# Mutating a nanobody against a RelE/StbE family toxin

The target was a bacterial type II toxin-antitoxin system mRNA interferase toxin of the RelE/StbE family.

Target sequence: MKTRVSIAKKAEKSLNKIPKHILIQFDLWVEIIETDGLKSMQKVKGYRDHALKGERKGQRSSSLSKSWRVIYQLNEVTNQLTVEVLEVNHHEYKK

Starting nanobody, numbered sequentially along the chain: QVQLVETGGGLVQPGGSLRLSCTASGFTFSARFMTWYRQAPGKQRELVAVIGLSNSYTNYTDSVRGRFTISRDNTKNMVYLQMNSLKPEDTAVYYCNVYTGSSWGQGTQVTVSS

All structures and binding effects below were computed, and experiments might show something different.

Mutant 1. The starting design, as the first reference, received p.Thr28Lys/p.Ala31Asp in CDR1. Thr28 had hydrogen-bonded to target Glu34, and Ala31 had rested against target Ile7. The pair was predicted to be deleterious and was dropped. The mutant could not be placed reliably on the target. Burying a charge against isoleucine may have been costly, as may losing the threonine hydroxyl.

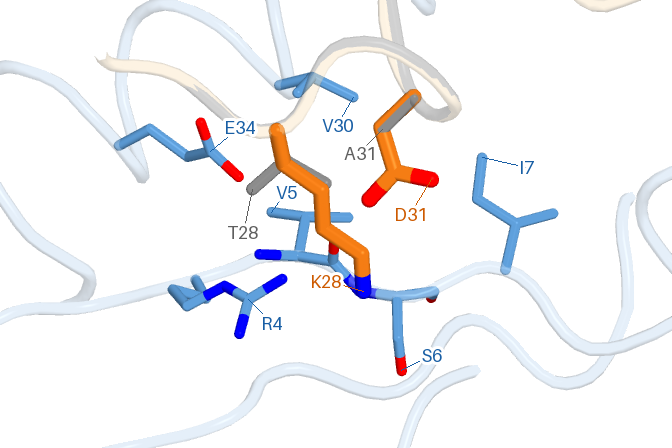
Mutations p.Thr28Lys/p.Ala31Asp overlaid on the reference pose near target Ile7 and Glu34, with old side chains gray, new ones orange and target residues blue. Dashes in these pictures mark polar contacts in a single prediction; some don't hold up in repeat predictions, and the text doesn't count them.

Mutant 2. In CDR3, p.Tyr99Leu replaced a ring that lay against target Ile24. This mutant ranked higher and became the reference. Leu99 touched both Ile24 and Asp27 of the target, while the backbone of binder Thr100 gained a hydrogen bond to Asp27. The smaller side chain probably let the loop settle closer to this helix.

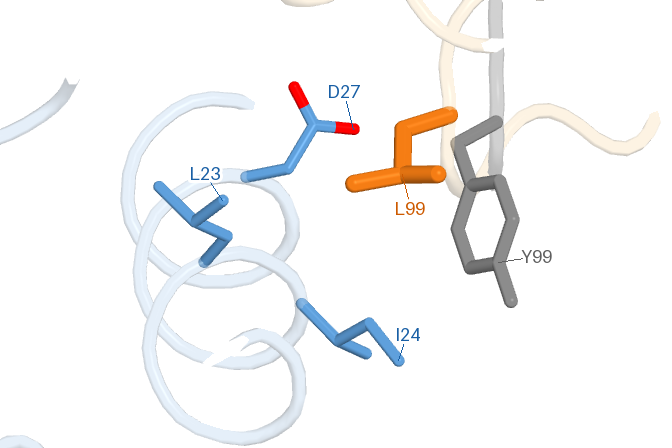
Mutation p.Tyr99Leu with target Leu23, Ile24 and Asp27.

Mutant 3. The mutations p.Phe33Asn/p.Tyr57Val removed two aromatic rings, both touching target Leu23, with Tyr57 also reaching target Asn16. A much weaker binder was expected, so the reference stood. No dependable binding mode emerged, plausibly because the shorter side chains left Leu23 poorly covered.

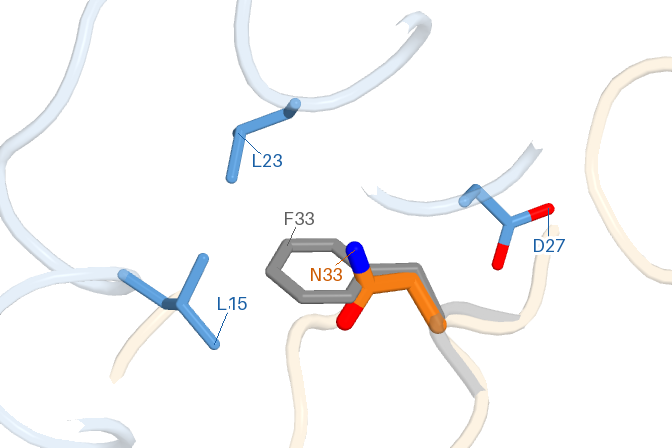
Mutation p.Phe33Asn overlaid on the reference pose near target Leu15, Leu23 and Asp27.

Mutant 4. Next came p.Thr100Ala/p.Gly101Ser. Thr100 had hydrogen-bonded to target Asp27 and Glu31 and leaned on target Leu28, whereas Gly101 only grazed Glu31. The pair was predicted to be beneficial and was carried forward. Ala100 kept the backbone bond to Asp27 and the contact with Leu28, Ser101 made no lasting contact, and binder Leu99 gained its own backbone bond to Asp27. Less bulk at 100 or less flexibility at 101 may have outweighed the lost side-chain bonds.

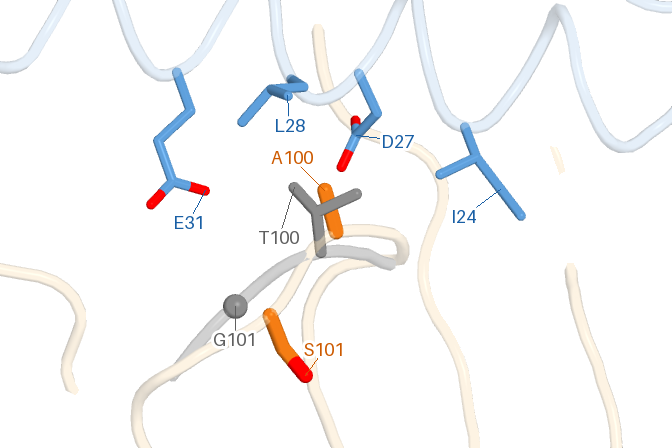
Mutations p.Thr100Ala/p.Gly101Ser with target Asp27, Leu28 and Glu31.

Mutant 5. The single mutation p.Phe27Glu altered a CDR1 residue that only brushed target Glu34. It ranked far lower and was discarded. The model found no convincing complex, which so marginal a contact did not explain. Phenylalanine here commonly supports the CDR1 fold, and a glutamate might also have been repelled by Glu34.

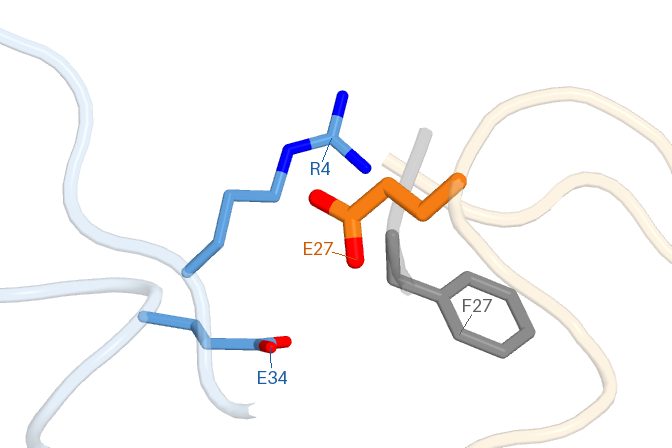
Mutation p.Phe27Glu with target Arg4 and Glu34.

Mutant 6. With p.Phe33His/p.Tyr57His, both residues became histidine. Phe33 had been seated against target Leu15 and Leu23, and Tyr57 against target Asn16. The prediction was strongly deleterious, leaving the reference unchanged. Again the placement was uncertain. A smaller, more polar ring probably suited the leucines poorly, although the two positions were not tested separately.

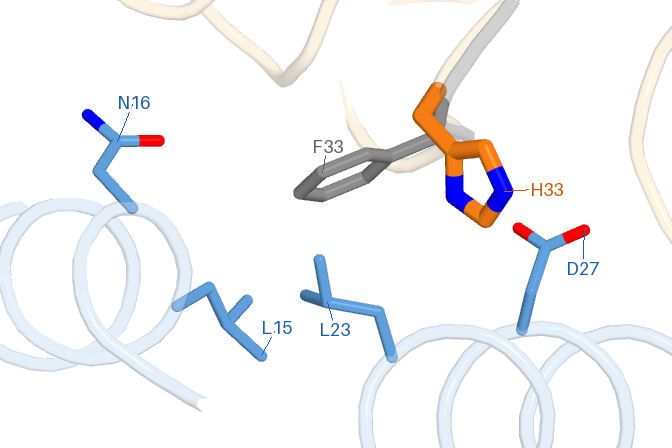
Mutation p.Phe33His overlaid on the reference pose near target Leu15, Asn16 and Leu23.

Mutant 7. The pair p.Leu99Pro/p.Ala100Asp changed two residues whose backbones bonded to target Asp27. Leu99 also touched target Leu23 and Ile24, and Ala100 touched target Leu28. This mutant was expected to bind far more weakly and was rejected. It had no trustworthy pose. Proline lacks the amide hydrogen that a backbone donates to a carboxylate, and aspartate brought like charge toward Asp27, so either could have been responsible.

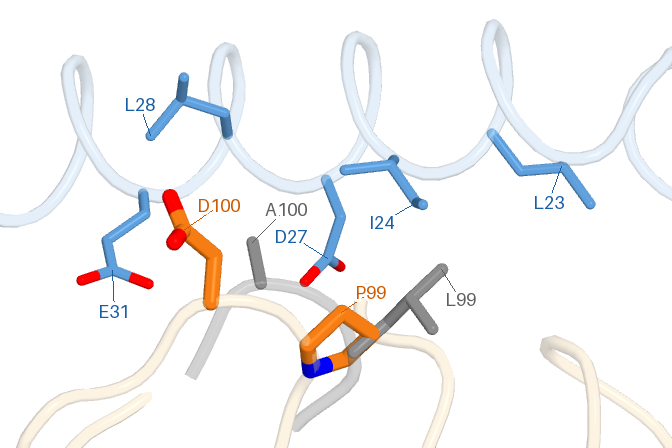
Mutations p.Leu99Pro/p.Ala100Asp overlaid on the reference pose near target Ile24, Asp27 and Leu28.

Mutant 8. The mutation p.Ala100Ser added a hydroxyl to the residue lying against target Asp27 and Leu28. A stronger binder was expected, and it took over as the reference. Ser100 retained alanine's contacts and added a side-chain hydrogen bond to Asp27, while binder Ser102 bonded to target Glu31. Serine seemed to offer threonine's hydrogen bonding without its extra methyl group.

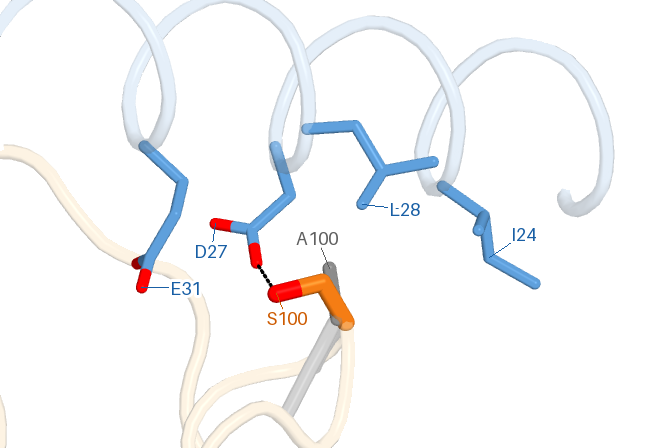
Mutation p.Ala100Ser with target Asp27, Leu28 and Glu31.

Mutant 9. In p.Val98Met/p.Leu99Val, one side chain grew and its neighbor shrank. Val98 had skimmed target Asp27 and Glu31, and Leu99 had covered target Leu23, Ile24 and Asp27. The mutant ranked much lower and was set aside. Val99 kept the same partners and Met98 stayed peripheral, but hydrogen bonds from binder Ser54 to target Glu12 and binder Ser102 to target Glu31 disappeared. Looser packing or a shifted loop was possible, though the contacts hardly explained so large a drop.

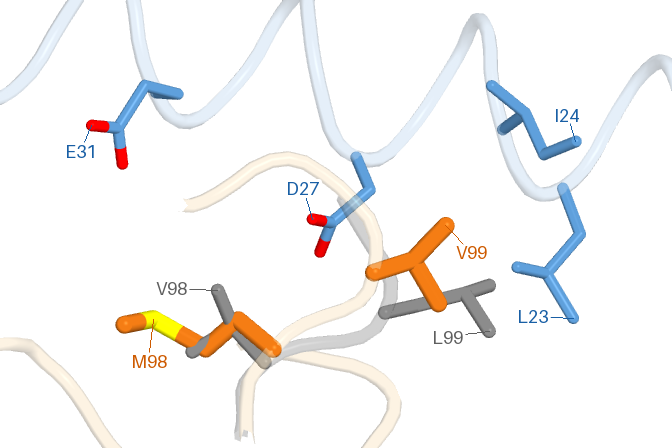
Mutations p.Val98Met/p.Leu99Val with target Leu23, Ile24, Asp27 and Glu31.

Mutant 10. The mutations p.Leu53Phe/p.Ser102Ile involved CDR2 and CDR3. Leu53 had contacted target Ile7 and Glu12, and Ser102 had bonded to target Glu31. Together they were predicted to be beneficial, giving a new reference. Phe53 additionally reached target Leu15, which binder Phe33 no longer touched, and Ile102 found no stable partner. The larger ring may have filled the hydrophobic patch better, but this comparison could not assign the credit.

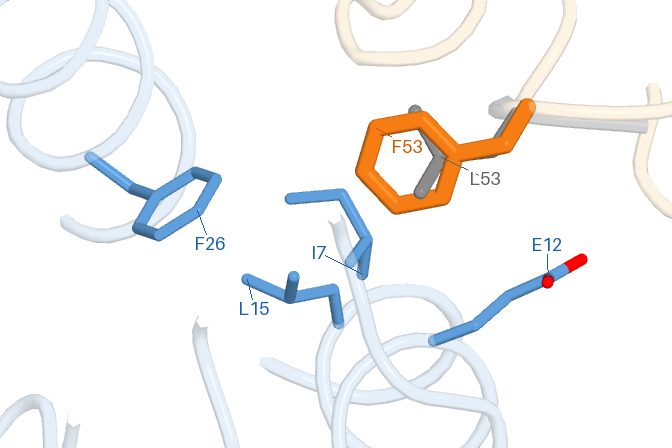
Mutation p.Leu53Phe with target Ile7, Glu12 and Leu15.

Mutant 11. Next, p.Phe53Tyr/p.Val98Pro modified the ring on target Ile7, Glu12 and Leu15, along with a valine at the fringe of target Asp27. The result ranked far below the reference and was not kept. Tyr53 and Pro98 had the same neighbors as before, yet binder Ser100 lost its side-chain bond to Asp27, and binder Thr28 its bond to target Arg4, while other bonds formed. Proline may have distorted the base of CDR3, or the hydroxyl may have fitted the greasy patch badly.

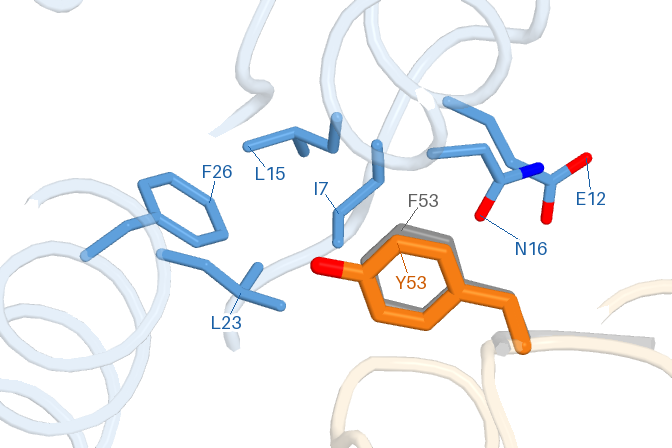
Mutation p.Phe53Tyr with target Ile7, Glu12 and Leu15.

Mutant 12. Two starting residues returned in p.Phe53Leu/p.Leu99Tyr. Phe53 had covered target Ile7, Glu12 and Leu15, and Leu99 had covered target Leu23, Ile24 and Asp27. The combination was predicted to be strongly deleterious and was abandoned. No credible complex was obtained. The direction agreed with mutants 2 and 10, but the starting design had accommodated both residues, so the severity perhaps depended on the other CDR3 mutations.

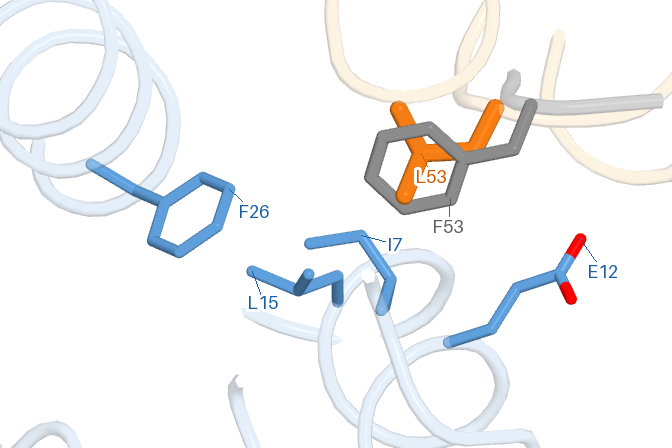
Mutation p.Phe53Leu with target Ile7, Glu12 and Leu15.

Mutant 13. On its own, p.Leu99Arg put a positive charge where leucine met target Leu23, Ile24 and Asp27. Predicted binding was far weaker, and leucine stayed. The mutant's position on the target was unresolved. Although Asp27 offered an opposite charge, the long, polar side chain probably fitted poorly against the two aliphatic residues.

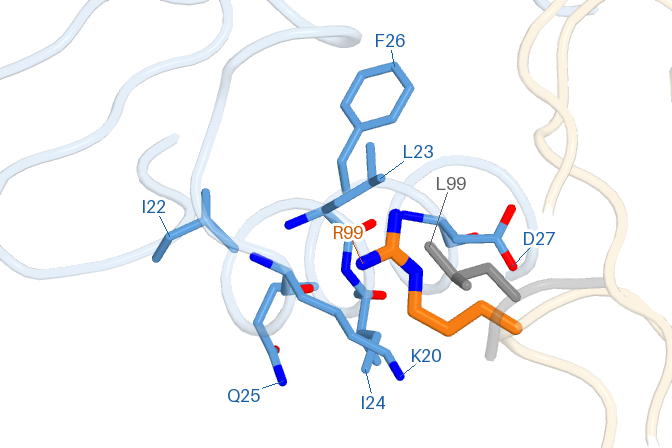
Mutation p.Leu99Arg overlaid on the reference pose near target Leu23, Ile24 and Asp27.

Mutant 14. The pair p.Ala31Ile/p.Phe53Leu changed two residues touching target Ile7, with Phe53 also meeting target Glu12 and Leu15. It ranked lower, and the reference held. Ile31 spread onto target Val5, Val30 and Glu34, but Leu53 fell short of Leu15, and binder Thr28 lost its bond to target Arg4 and its backbone bond to Glu34. Isoleucine may have displaced CDR1, or losing the ring may have outweighed the added contacts.

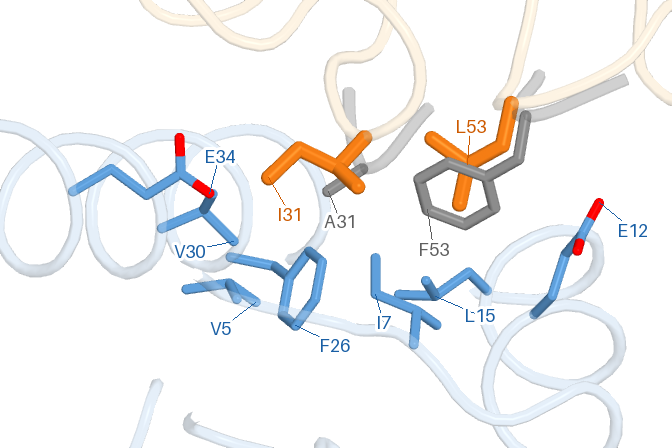
Mutations p.Ala31Ile/p.Phe53Leu with target Val5, Ile7, Leu15, Val30 and Glu34.

Mutant 15. Two hydroxyls gave way to carboxylates in p.Thr28Glu/p.Ser100Glu. Thr28 had bonded to target Arg4 and Glu34, and Ser100 to target Asp27. The mutant was expected to be a much weaker binder and went no further. It could not be positioned with confidence. Each glutamate replaced a hydrogen-bond donor beside an acidic residue, making repulsion a likely cause.

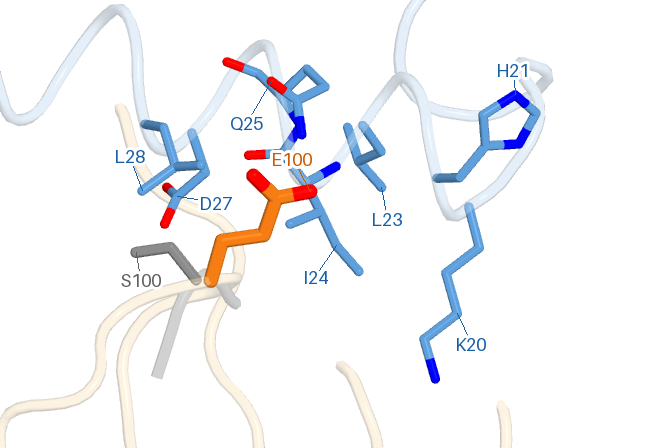
Mutation p.Ser100Glu overlaid on the reference pose near target Ile24, Asp27 and Leu28.

Mutant 16. The reversion p.Ile102Ser replaced a residue with no persistent target contact. It was predicted to be neutral, so Ile102 remained. Ser102 and Ser100 of the binder both bonded to target Glu31, perhaps too near solvent to gain much. This suggested that Phe53 had supplied the benefit in mutant 10.

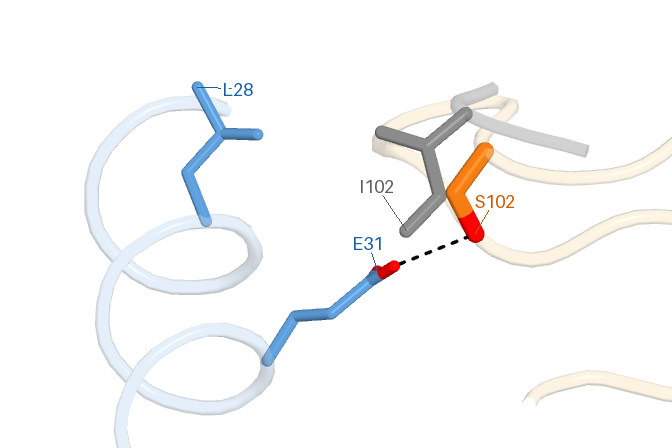
Mutation p.Ile102Ser with target Leu28 and Glu31.

The best design was mutant 10, carrying p.Leu53Phe/p.Tyr99Leu/p.Thr100Ser/p.Gly101Ser/p.Ser102Ile. It ranked far higher than the start and had a confidently modelled interface.

Final sequence: QVQLVETGGGLVQPGGSLRLSCTASGFTFSARFMTWYRQAPGKQRELVAVIGFSNSYTNYTDSVRGRFTISRDNTKNMVYLQMNSLKPEDTAVYYCNVLSSISWGQGTQVTVSS

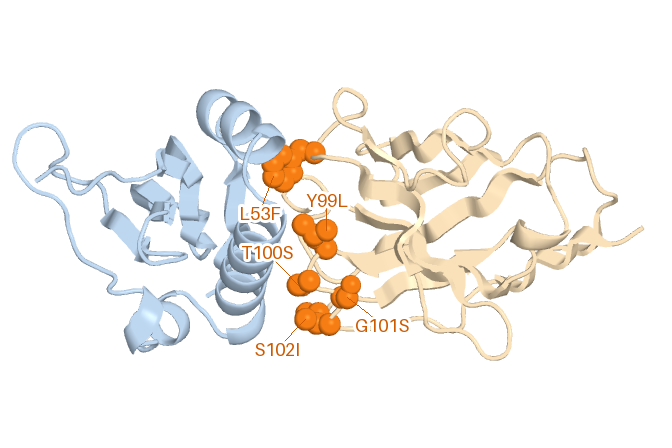
The final complex, with the target pale blue, the binder pale orange and side chains differing from the start as orange spheres.

The predictions favored a binder that covered the target's hydrophobic patches and offered hydrogen-bond donors to its acidic residues. Binder position 53 did best with phenylalanine against target Ile7 and Leu15, and position 99 with leucine against target Leu23 and Ile24. Target Asp27 was central, taking backbone bonds from binder residues 99 and 100 and a further bond from the small hydroxyl side chain of Ser100. Binder Arg32, never mutated, formed salt bridges with target Asp27 and Glu31.

The favored design also kept binder Thr28 bonded to target Arg4 and Glu34, a small Ala31 against target Ile7, and the rings of Phe33 and Tyr57 around target Asn16 and Leu23. Binder position 102 accepted serine or isoleucine. The predictions disfavored glutamate at binder position 27 and arginine at 99. With the caution that these came in pairs, they also argued against acidic residues at 28, 31 or 100, proline at 98 or 99, and smaller replacements for the rings at 33 and 57.